The target is an FhuF-like iron-sulfur protein from Actinomycetes.

Target sequence: MTDQPTPEQILSRMLAALPQSEHGSLICGAGSTEIRATAVLDDAWLREQIRLRGLIWGIDDPFILGTLWWYSASNWLALPMIASSFLTGTALSARLDDVLLHHQGDSRIPGARSTRLAEGDGTAELADALGAAIDRVAAIAGKGERRLWSVAVDAIAGRYLWAGRATGRVTEATEAAQEVVARLPRSLPVPRFTEVELAGVGGNRLRETFVRRGSCCLLYQVDDKDKCSTCPRQRPAERLTRLEEVTRRRAG

Starting nanobody, numbered sequentially along its chain: DVQLVESGGGLVQAGGSLRLSCAASGFTIEDYSTYWGRQAPGKGREWVSGINGSGGRKAYASSVKGRFTISRDNAKNTLYLQMNNLKPEDTALYYCARADPDDLDKMYWGQGTQVTVSS

Here is the predicted structure of the unmutated complex.
């Protein structure tokens, strides 16, 4: 127990466990800078990020934009703890002080890394970080915290599922997501998943697992055609069609 | 695979016009929000204009509003940017990009087409 790895060694192990095509969210690219995640607690900075997000979608409604920003940010705040724990067995800290967001001038966040080992399994630190950020987003965007927590649960599920798909460990990942959410010191709905299976080329079965989102990113209010493939507001047949298209695209 | 190929750039005198094209393949252009961006030497990327999947929402950066018009042709799967009254400050590499509604921080973009505006 005295030879604990450094955060840099944990990152190296995470990269080694993943195909190179999946490294992008863990490495700060040339178009990004690293910013300490405590920036999300700076209301002036946060208002500007929400405004900049509006330029991507041609929107000026802070209610929609705050939700879209949070859909992005919650994934990356959760990424370092989830990916390190799942891929290496040693969790990195999710504390805002310890997370560096990969940040672009148009408010996009293509990834994140952490600079310290978690205490314990990291769940309490993750809950505290998400809760602090949610408090600021709710204050600025006028949203209830409960809905923003539903977005965060979907983000946790999505980060586990990403890691599971990248390593062929999907069932293990979906179970880990459910266990982590159940252990958060808040009463939150347990994440759910759905599987799509299609006949593939040469008689092979194409199979893909998706998060059954409990939250809406509100993008459908811009245009129905911009709905995410897992949007809970789409009709069941439409959802199946979109998930089948994603499944085919990922297979080939 | 998603691909975006820009064309129509070139050298033009101030006050002139150019029309940029972005040929899309691997997806149906009317199903996604798409954009024009630009990058001048030594500067960060600047968002220029966007159009949503239905085409009902169009947006422009304040620096180009009234001079540039975004449009598209769904039958040709092609995005356009009409640039009028060009200024030397519009000199940049222009690229088109597609958003991903399943990953709000992911963009697919082309290699770009150079626009140079001489005074």
């Amino acid at each position: 127990m005295t030879d604990q790895p450094t955060p840099e060694q944990i990152l190296s192990r995470m990269l080694a466990a993943l195909p190179q095509s999946e490294h992008g969210s863990l490495i700060c690219g040339a178009g990004s800078t690293e910013i300490r995640a405590t920036a999300v607690l700076d209301d002036a900075w946060l208002r500007e990020q929400i405004r900049l997000r509006g330029l991507i979608w041609g929107i000026d409604d802070p209610f929609i934009l705050g939700t879209l920003w949070w859909y992005s940010a919650s994934n990356w705040l959760a990424l370092p703890m989830i990916a390190s724990s799942f891929l290496t067995g040693t969790a990195l800290s999710a504390r805002l002080d310890d997370v560096l967001l990969h940040h672009q001038g148009d408010s996009r966040i293509p990834g994140a890394r952490s600079t310290r080992l978690a205490e314990g399994d990291g769940t309490a630190e993750l809950a505290d970080a998400l809760g602090a950020a949610i408090d600021r987003v709710a204050a600025i965007a006028g949203k209830g915290e409960r809905r923003l927590w539903s977005v965060a649960v979907d983000a946790i599920a999505g980060r586990y599922l990403w890691a599971g798909r990248a390593t062929g460990r999907v069932t293990e990942a979906t179970e880990a997501a459910q266990e982590v959410v159940a252990r958060l010191p808040r009463s939150l709905p347990v994440p759910r998943f759905t599987e799509v299976e299609l006949a593939g080329v040469g008689g092979n079965r194409l199979r893909e697992t998706f998060v059954r989102r409990g939250s809406c990113c509100l993008l459908y209010q811009v245009d129905d055609k911009d709905k995410c493939s897992t949007c809970p507001r789409q009709r069941p047949a439409e959802r199946l069609t979109r998930l089948e298209e994603v499944t085919r695209r990922r297979a080939g | 695979d998603v691909q975006l190929v820009e064309s129509g750039g070139g050298l033009v005198q101030a006050g002139g016009s150019l029309r940029l094209s972005c040929a899309a393949s691997g997806f149906t252009i009317e199903d996604y929000s798409t954009y024009w961006g630009r990058q001048a030497p030594g500067k960060g990327r600047e968002w220029v204009s966007g159009i949503n999947g239905s085409g009902g929402r169009k947006a422009y950066a304040s620096s180009v509003k009234g001079r540039f018009t975004i449009s598209r042709d769904n039958a040709k799967n092609t995005l356009y940017l009409q640039m009028n009254n060009l200024k030397p400050e519009d000199t940049a590499l222009y690229y088109c990009a597609r958003a991903d509604p399943d990953d709000l921080d992911k963009m697919y973009w082309g290699q770009g087409t150079q626009v140079t505006v001489s005074s």

Every structure and outcome here is a computational prediction, and none is measured in an assay.

## Mutant 1: L104V

The binder's L104, in CDR3, rests against target W57 and L68, and its backbone hydrogen-bonds to target R53. L104V is predicted to diminish binding, so the starting design remains the current lead. The mutant cannot be placed reliably on the target. In this version of the loop, the shorter valine may fall short of the hydrophobic surface that leucine reaches.

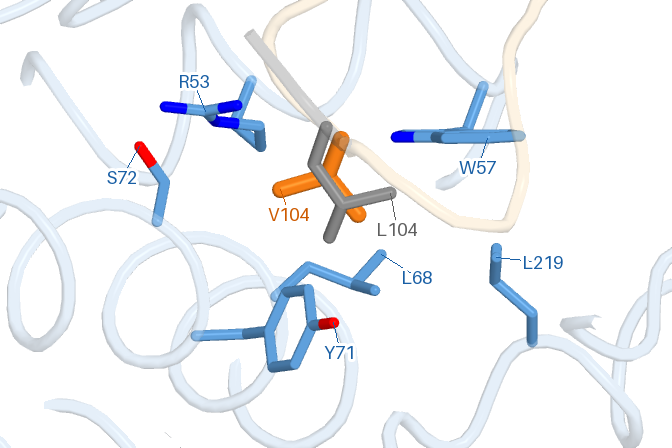
L104V near target R53, W57 and L68, with the old side chain gray, the new one orange and target residues blue. Here and below, any dashes link polar atoms that lie close in one sampled model; the description keeps to bonds found in a majority of the models.

## Mutant 2: Y32N and G53R

The binder's Y32 (CDR1) only grazes target D226, while the backbone of G53 (CDR2) hydrogen-bonds to target D223. Together, Y32N and G53R underperform in silico and are dropped. No dependable complex emerges. Arginine may crowd a turn suited to glycine, or losing the tyrosine may loosen CDR1.

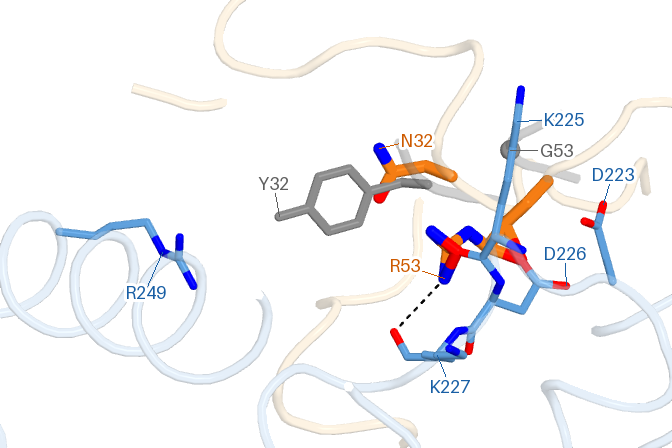
G53R and Y32N, with target D223, K225 and D226.

## Mutant 3: P101D and D105N

In CDR3, P101 lies against target C228. Binder D105 forms a salt bridge with target R53, hydrogen-bonds to S72 and W76, and both touches and hydrogen-bonds to R108 and I109. The pair of changes is predicted to be damaging and is not kept. The binding geometry is uncertain, but neutralizing D105 would remove its salt bridge, and replacing proline could relax the loop.

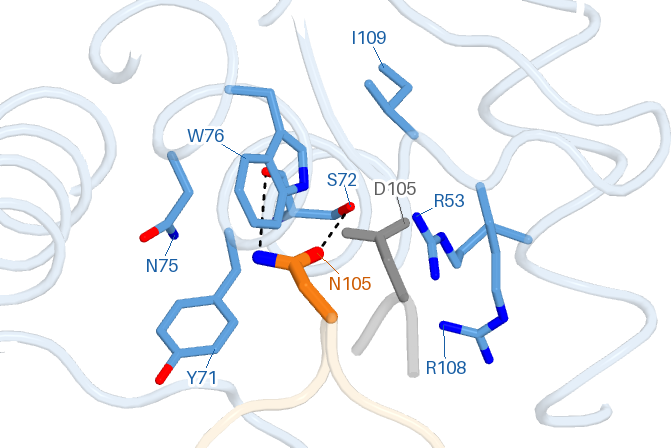
D105N among target R53, S72, W76, R108 and I109.

## Mutant 4: R57W and A99P

The binder's R57 (CDR2) touches target V222 and hydrogen-bonds to its backbone, while A99 (CDR3) sits against target W57. R57W with A99P is a predicted gain, and this mutant becomes the current lead.

The new tryptophan lies on target G58, and the proline contacts target I56 as well as W57. Elsewhere, binder P101 picks up target W57, and binder L104 reaches target Y71. Broader nonpolar packing and a stiffer CDR3 may both help, though neither change can be credited alone.

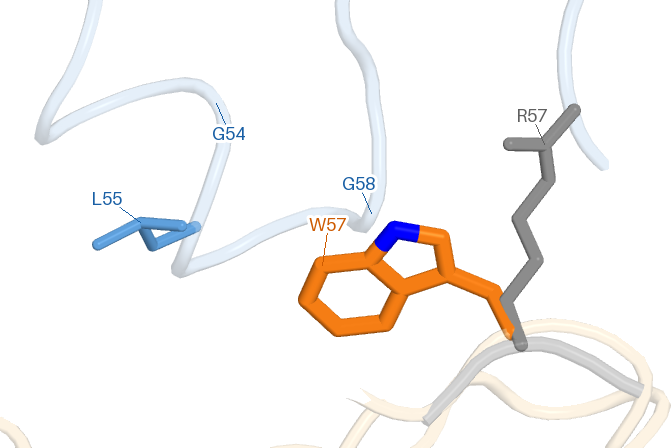
R57W near target G54, L55 and G58, with the old binder laid onto the new pose.

## Mutant 5: P101K

In the current lead, P101 of CDR3 leans on target W57. P101K is predicted to be tolerated, with no clear advantage, so proline stays. The lysine hydrogen-bonds to the backbone of target K225 and touches D226. Meanwhile, binder S33 loses its backbone hydrogen bond to target D226, and binder D102 stops packing against target C228. These gains and losses may roughly cancel.

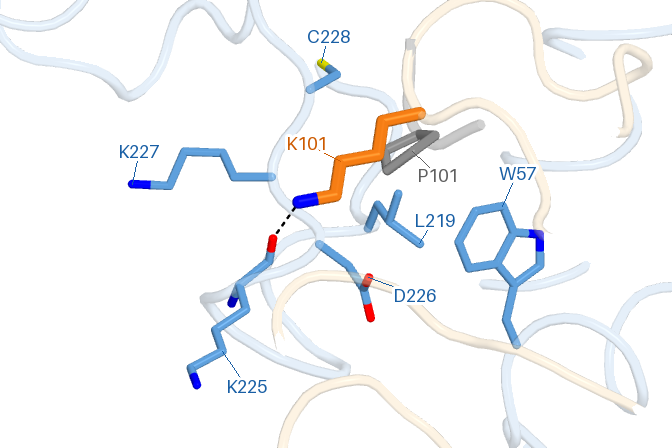
P101K, with target W57, K225, D226 and C228.

## Mutant 6: D31Q

D31, in CDR1, makes a salt bridge with target K225. Predicted binding is essentially unchanged by D31Q, and the current lead stands. Glutamine only brushes target K225 and D226, which suggests that the salt bridge adds little overall. This is common for ion pairs that must compete with water.

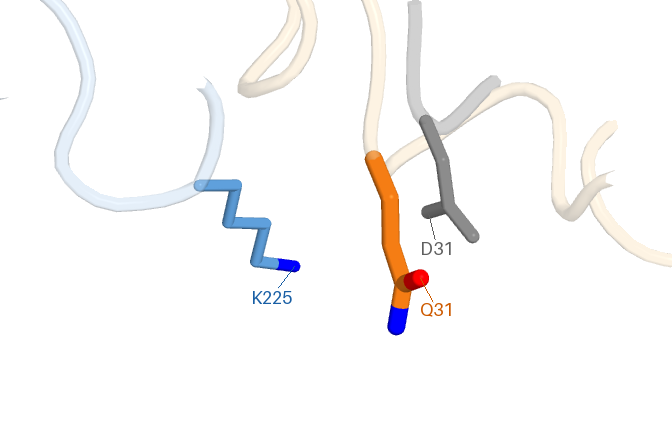
D31Q beside target K225.

## Mutant 7: N52I

The binder's N52, in CDR2, has only glancing contact with target D223. N52I brings a large predicted loss and is discarded. The mutant has no reliable placement, and so slight a contact does not explain the result. A branched, nonpolar side chain might distort CDR2 or sit poorly beside the target's carboxylate.

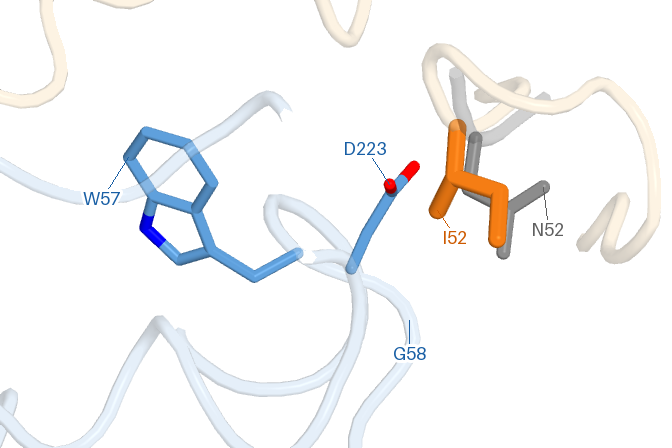
N52I, with target W57, G58 and D223.

## Mutant 8: W57R and L104D

Binder W57 (CDR2) covers target G58. Binder L104 (CDR3) nestles among target W57, L68 and Y71, with its backbone bonded to target R53. Combined, W57R and L104D are predicted to be severely damaging, and neither is retained. No trustworthy structure results. Putting a charge into a hydrophobic patch is probably costly, and removing the binder's tryptophan may add to that cost.

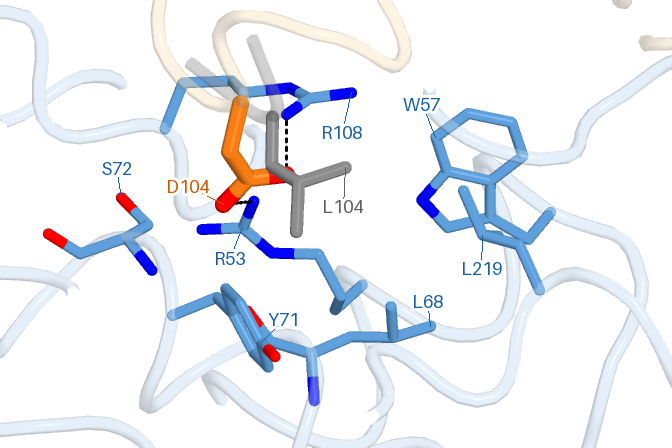
L104D among target R53, W57, L68 and Y71.

## Mutant 9: M107Y

M107, late in CDR3, lies against target R108. M107Y underperforms the current lead in silico, so methionine remains. The new contacts cannot be read with confidence, but a rigid aromatic ring may not fit where a flexible methionine can.

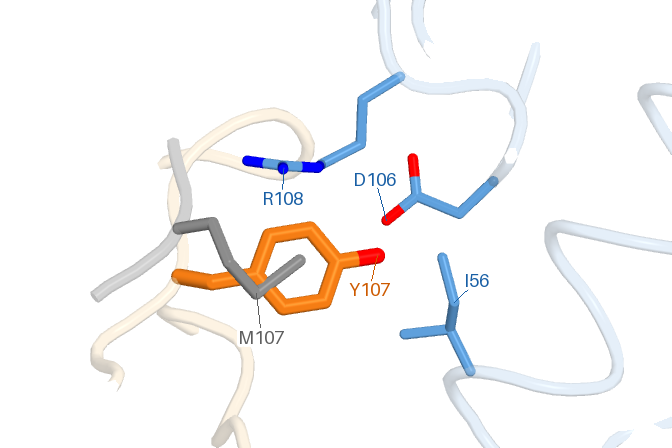
M107Y near target I56, D106 and R108.

## Mutant 10: S54G and D105N

The backbone of binder S54 (CDR2) hydrogen-bonds to target D223, while D105 (CDR3) holds its polar network with target R53, S72, W76, R108 and I109. S54G with D105N is predicted to diminish binding sharply and is set aside. The complex is poorly defined. D105N also appears in mutant 3, which casts suspicion on the lost charge, although glycine could loosen CDR2 as well.

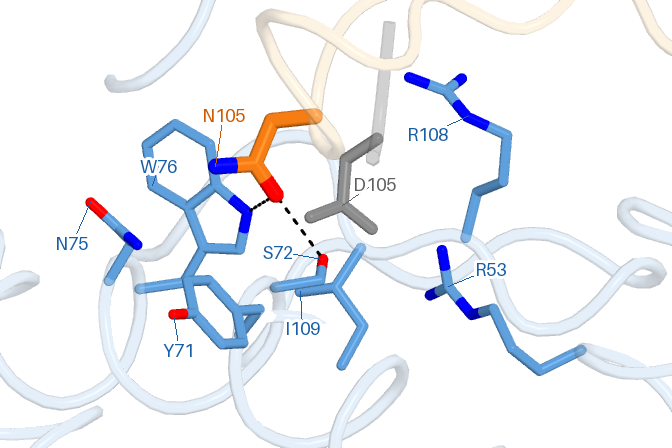
D105N, with target R53, S72, W76, R108 and I109.

## Mutant 11: L104V

Binder L104 contacts target R53, W57, L68 and Y71, in a design that now carries R57W and A99P. Here L104V is predicted to be advantageous, and it joins the current lead.

Valine keeps the backbone hydrogen bond to target R53 and fits against W57, Y71 and S72, giving up L68. CDR1 also gains contacts: D31 packs against target K225, S33 hydrogen-bonds to the backbone of target W57, and Y35 meets target I56.

The same change is a predicted loss in mutant 1, so its effect depends on R57W, A99P or both. They may seat CDR3 in a way that suits a smaller side chain. A rejected change can be worth revisiting once its surroundings differ.

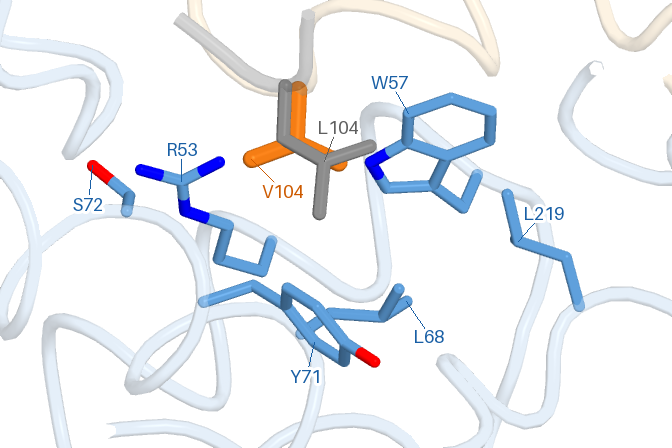
L104V among target R53, W57, L68, Y71 and S72.

## Mutant 12: P101W and D105I

In CDR3, P101 now touches target D226 and C228, and D105 retains its salt bridge to target R53 and the surrounding hydrogen bonds. P101W with D105I underperforms by a wide margin in silico and goes no further. No clear binding mode is found. Isoleucine cannot make aspartate's polar side-chain bonds, and tryptophan may be too bulky even where lysine is tolerated.

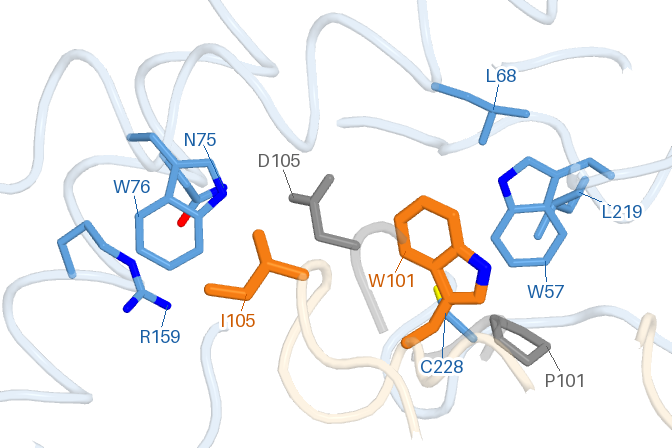
P101W and D105I, with target W57, L68, W76 and C228.

## Mutant 13: D102M

D102, in CDR3, sits against target C228 and S229 and hydrogen-bonds to both the backbone and side chain of S229. The predicted loss from D102M is large, so aspartate stays. The mutant's position on the target is unresolved, but methionine probably cannot replace the hydrogen bonds that tie CDR3 to this target loop.

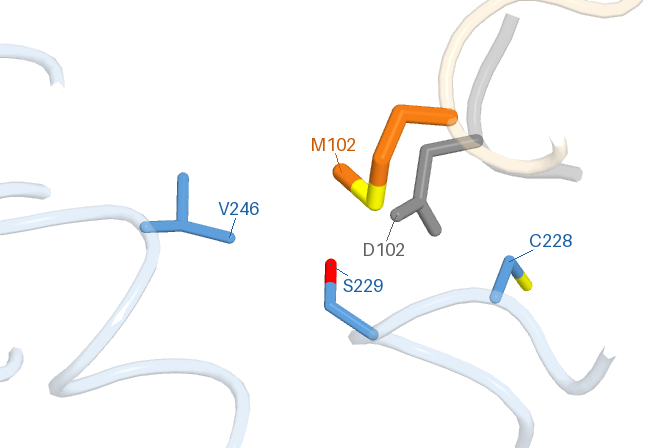
D102M near target C228, S229 and V246.

## Mutant 14: D100G

D100, also in CDR3, makes only marginal contact with target W57. D100G is predicted to be highly damaging and is rejected. It yields no convincing complex, and direct contacts do not account for the loss. Aspartate may support the shape of CDR3, which glycine would make more flexible.

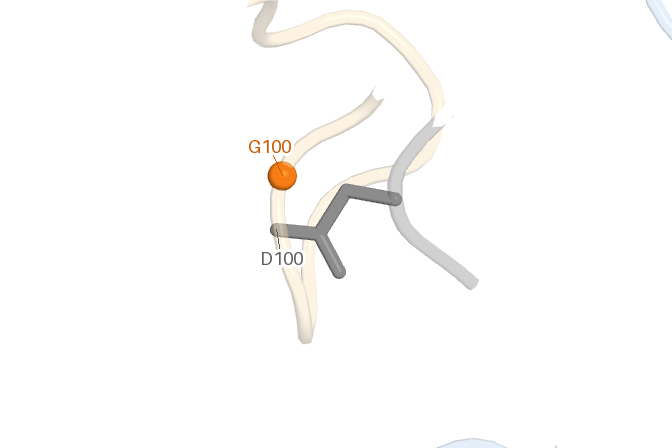
D100G, with no target residue close enough to be drawn.

## Mutant 15: D31K

In the current lead, D31 of CDR1 packs against target K225 and forms a salt bridge with it. D31K is predicted to boost binding greatly and is carried forward.

Lysine only skims target D224, K225 and D226, and binder D105 no longer packs against target R108, so the contacts do not explain the gain. Longer-range electrostatics might, since target K225 is flanked by the acidic D223, D224 and D226. Neutral glutamine makes little difference in an earlier lead, which fits a benefit from adding positive charge more than one from removing negative charge.

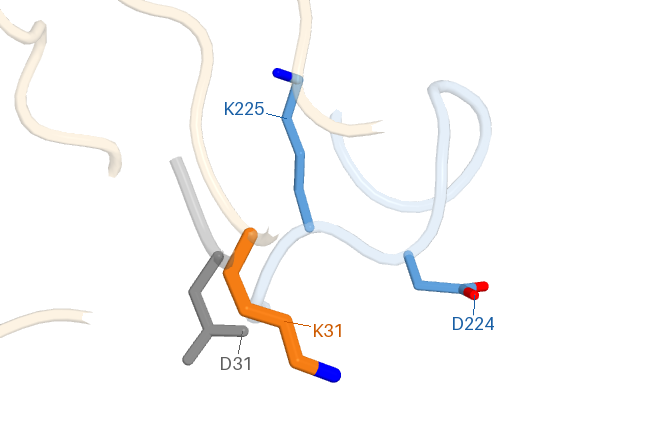
D31K beside target D224 and K225.

## Mutant 16: S33A and W57R

Binder S33 (CDR1) touches target W57 and hydrogen-bonds to its backbone. The binder's own W57 (CDR2) now lies across target L55 and G58 and hydrogen-bonds to target D60. S33A with W57R gives a large predicted loss, leaving the current lead in place. The bound arrangement is uncertain. Losing the serine hydroxyl, the indole ring or both could be responsible.

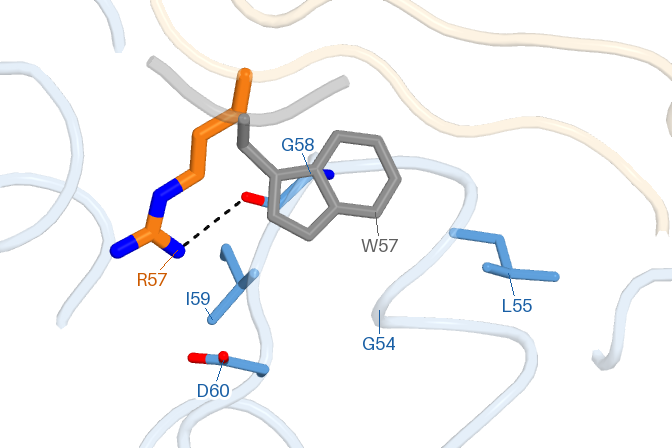
Binder W57R near target L55, G58 and D60.

## The final design

The best design is mutant 15, which carries D31K, R57W, A99P and L104V and far outperforms the starting nanobody in silico.

Final sequence: DVQLVESGGGLVQAGGSLRLSCAASGFTIEKYSTYWGRQAPGKGREWVSGINGSGGWKAYASSVKGRFTISRDNAKNTLYLQMNNLKPEDTALYYCARPDPDDVDKMYWGQGTQVTVSS

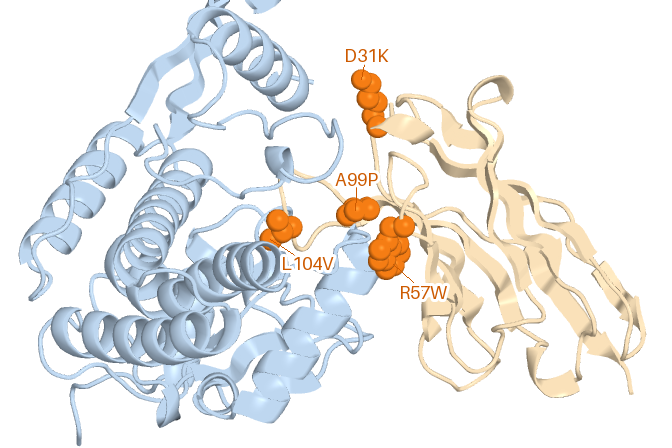
The whole final complex, with the target pale blue, the binder pale orange and side chains that differ from the start as orange spheres.

## What this target wants from a binder

The predictions favor compact nonpolar side chains in CDR3 against the target's helices: P99 on target I56 and W57, and V104 on target W57, Y71 and S72. Valine is favored only with R57W and A99P already present. Around them, binder Y35, W47, W57 and M107 cover target L55, I56 and G58, and S33 bonds to the backbone of target W57.

The favored polar contacts come from aspartates at binder positions 102, facing target S229, and 105, facing target R53, S72 and W76. The case for D105 is less direct because it is never changed alone. In CDR2, the small or polar N52, G53 and S54 hydrogen-bond to target D223. At binder position 31, near the same acidic loop, lysine is preferred.

The predictions argue against hydrophobic replacements for binder N52 or D102, glycine at 100 and tyrosine at 107. Paired changes also suggest avoiding a negative charge at 104, an uncharged residue at 105, a bulky one at 53 and a return to arginine at 57.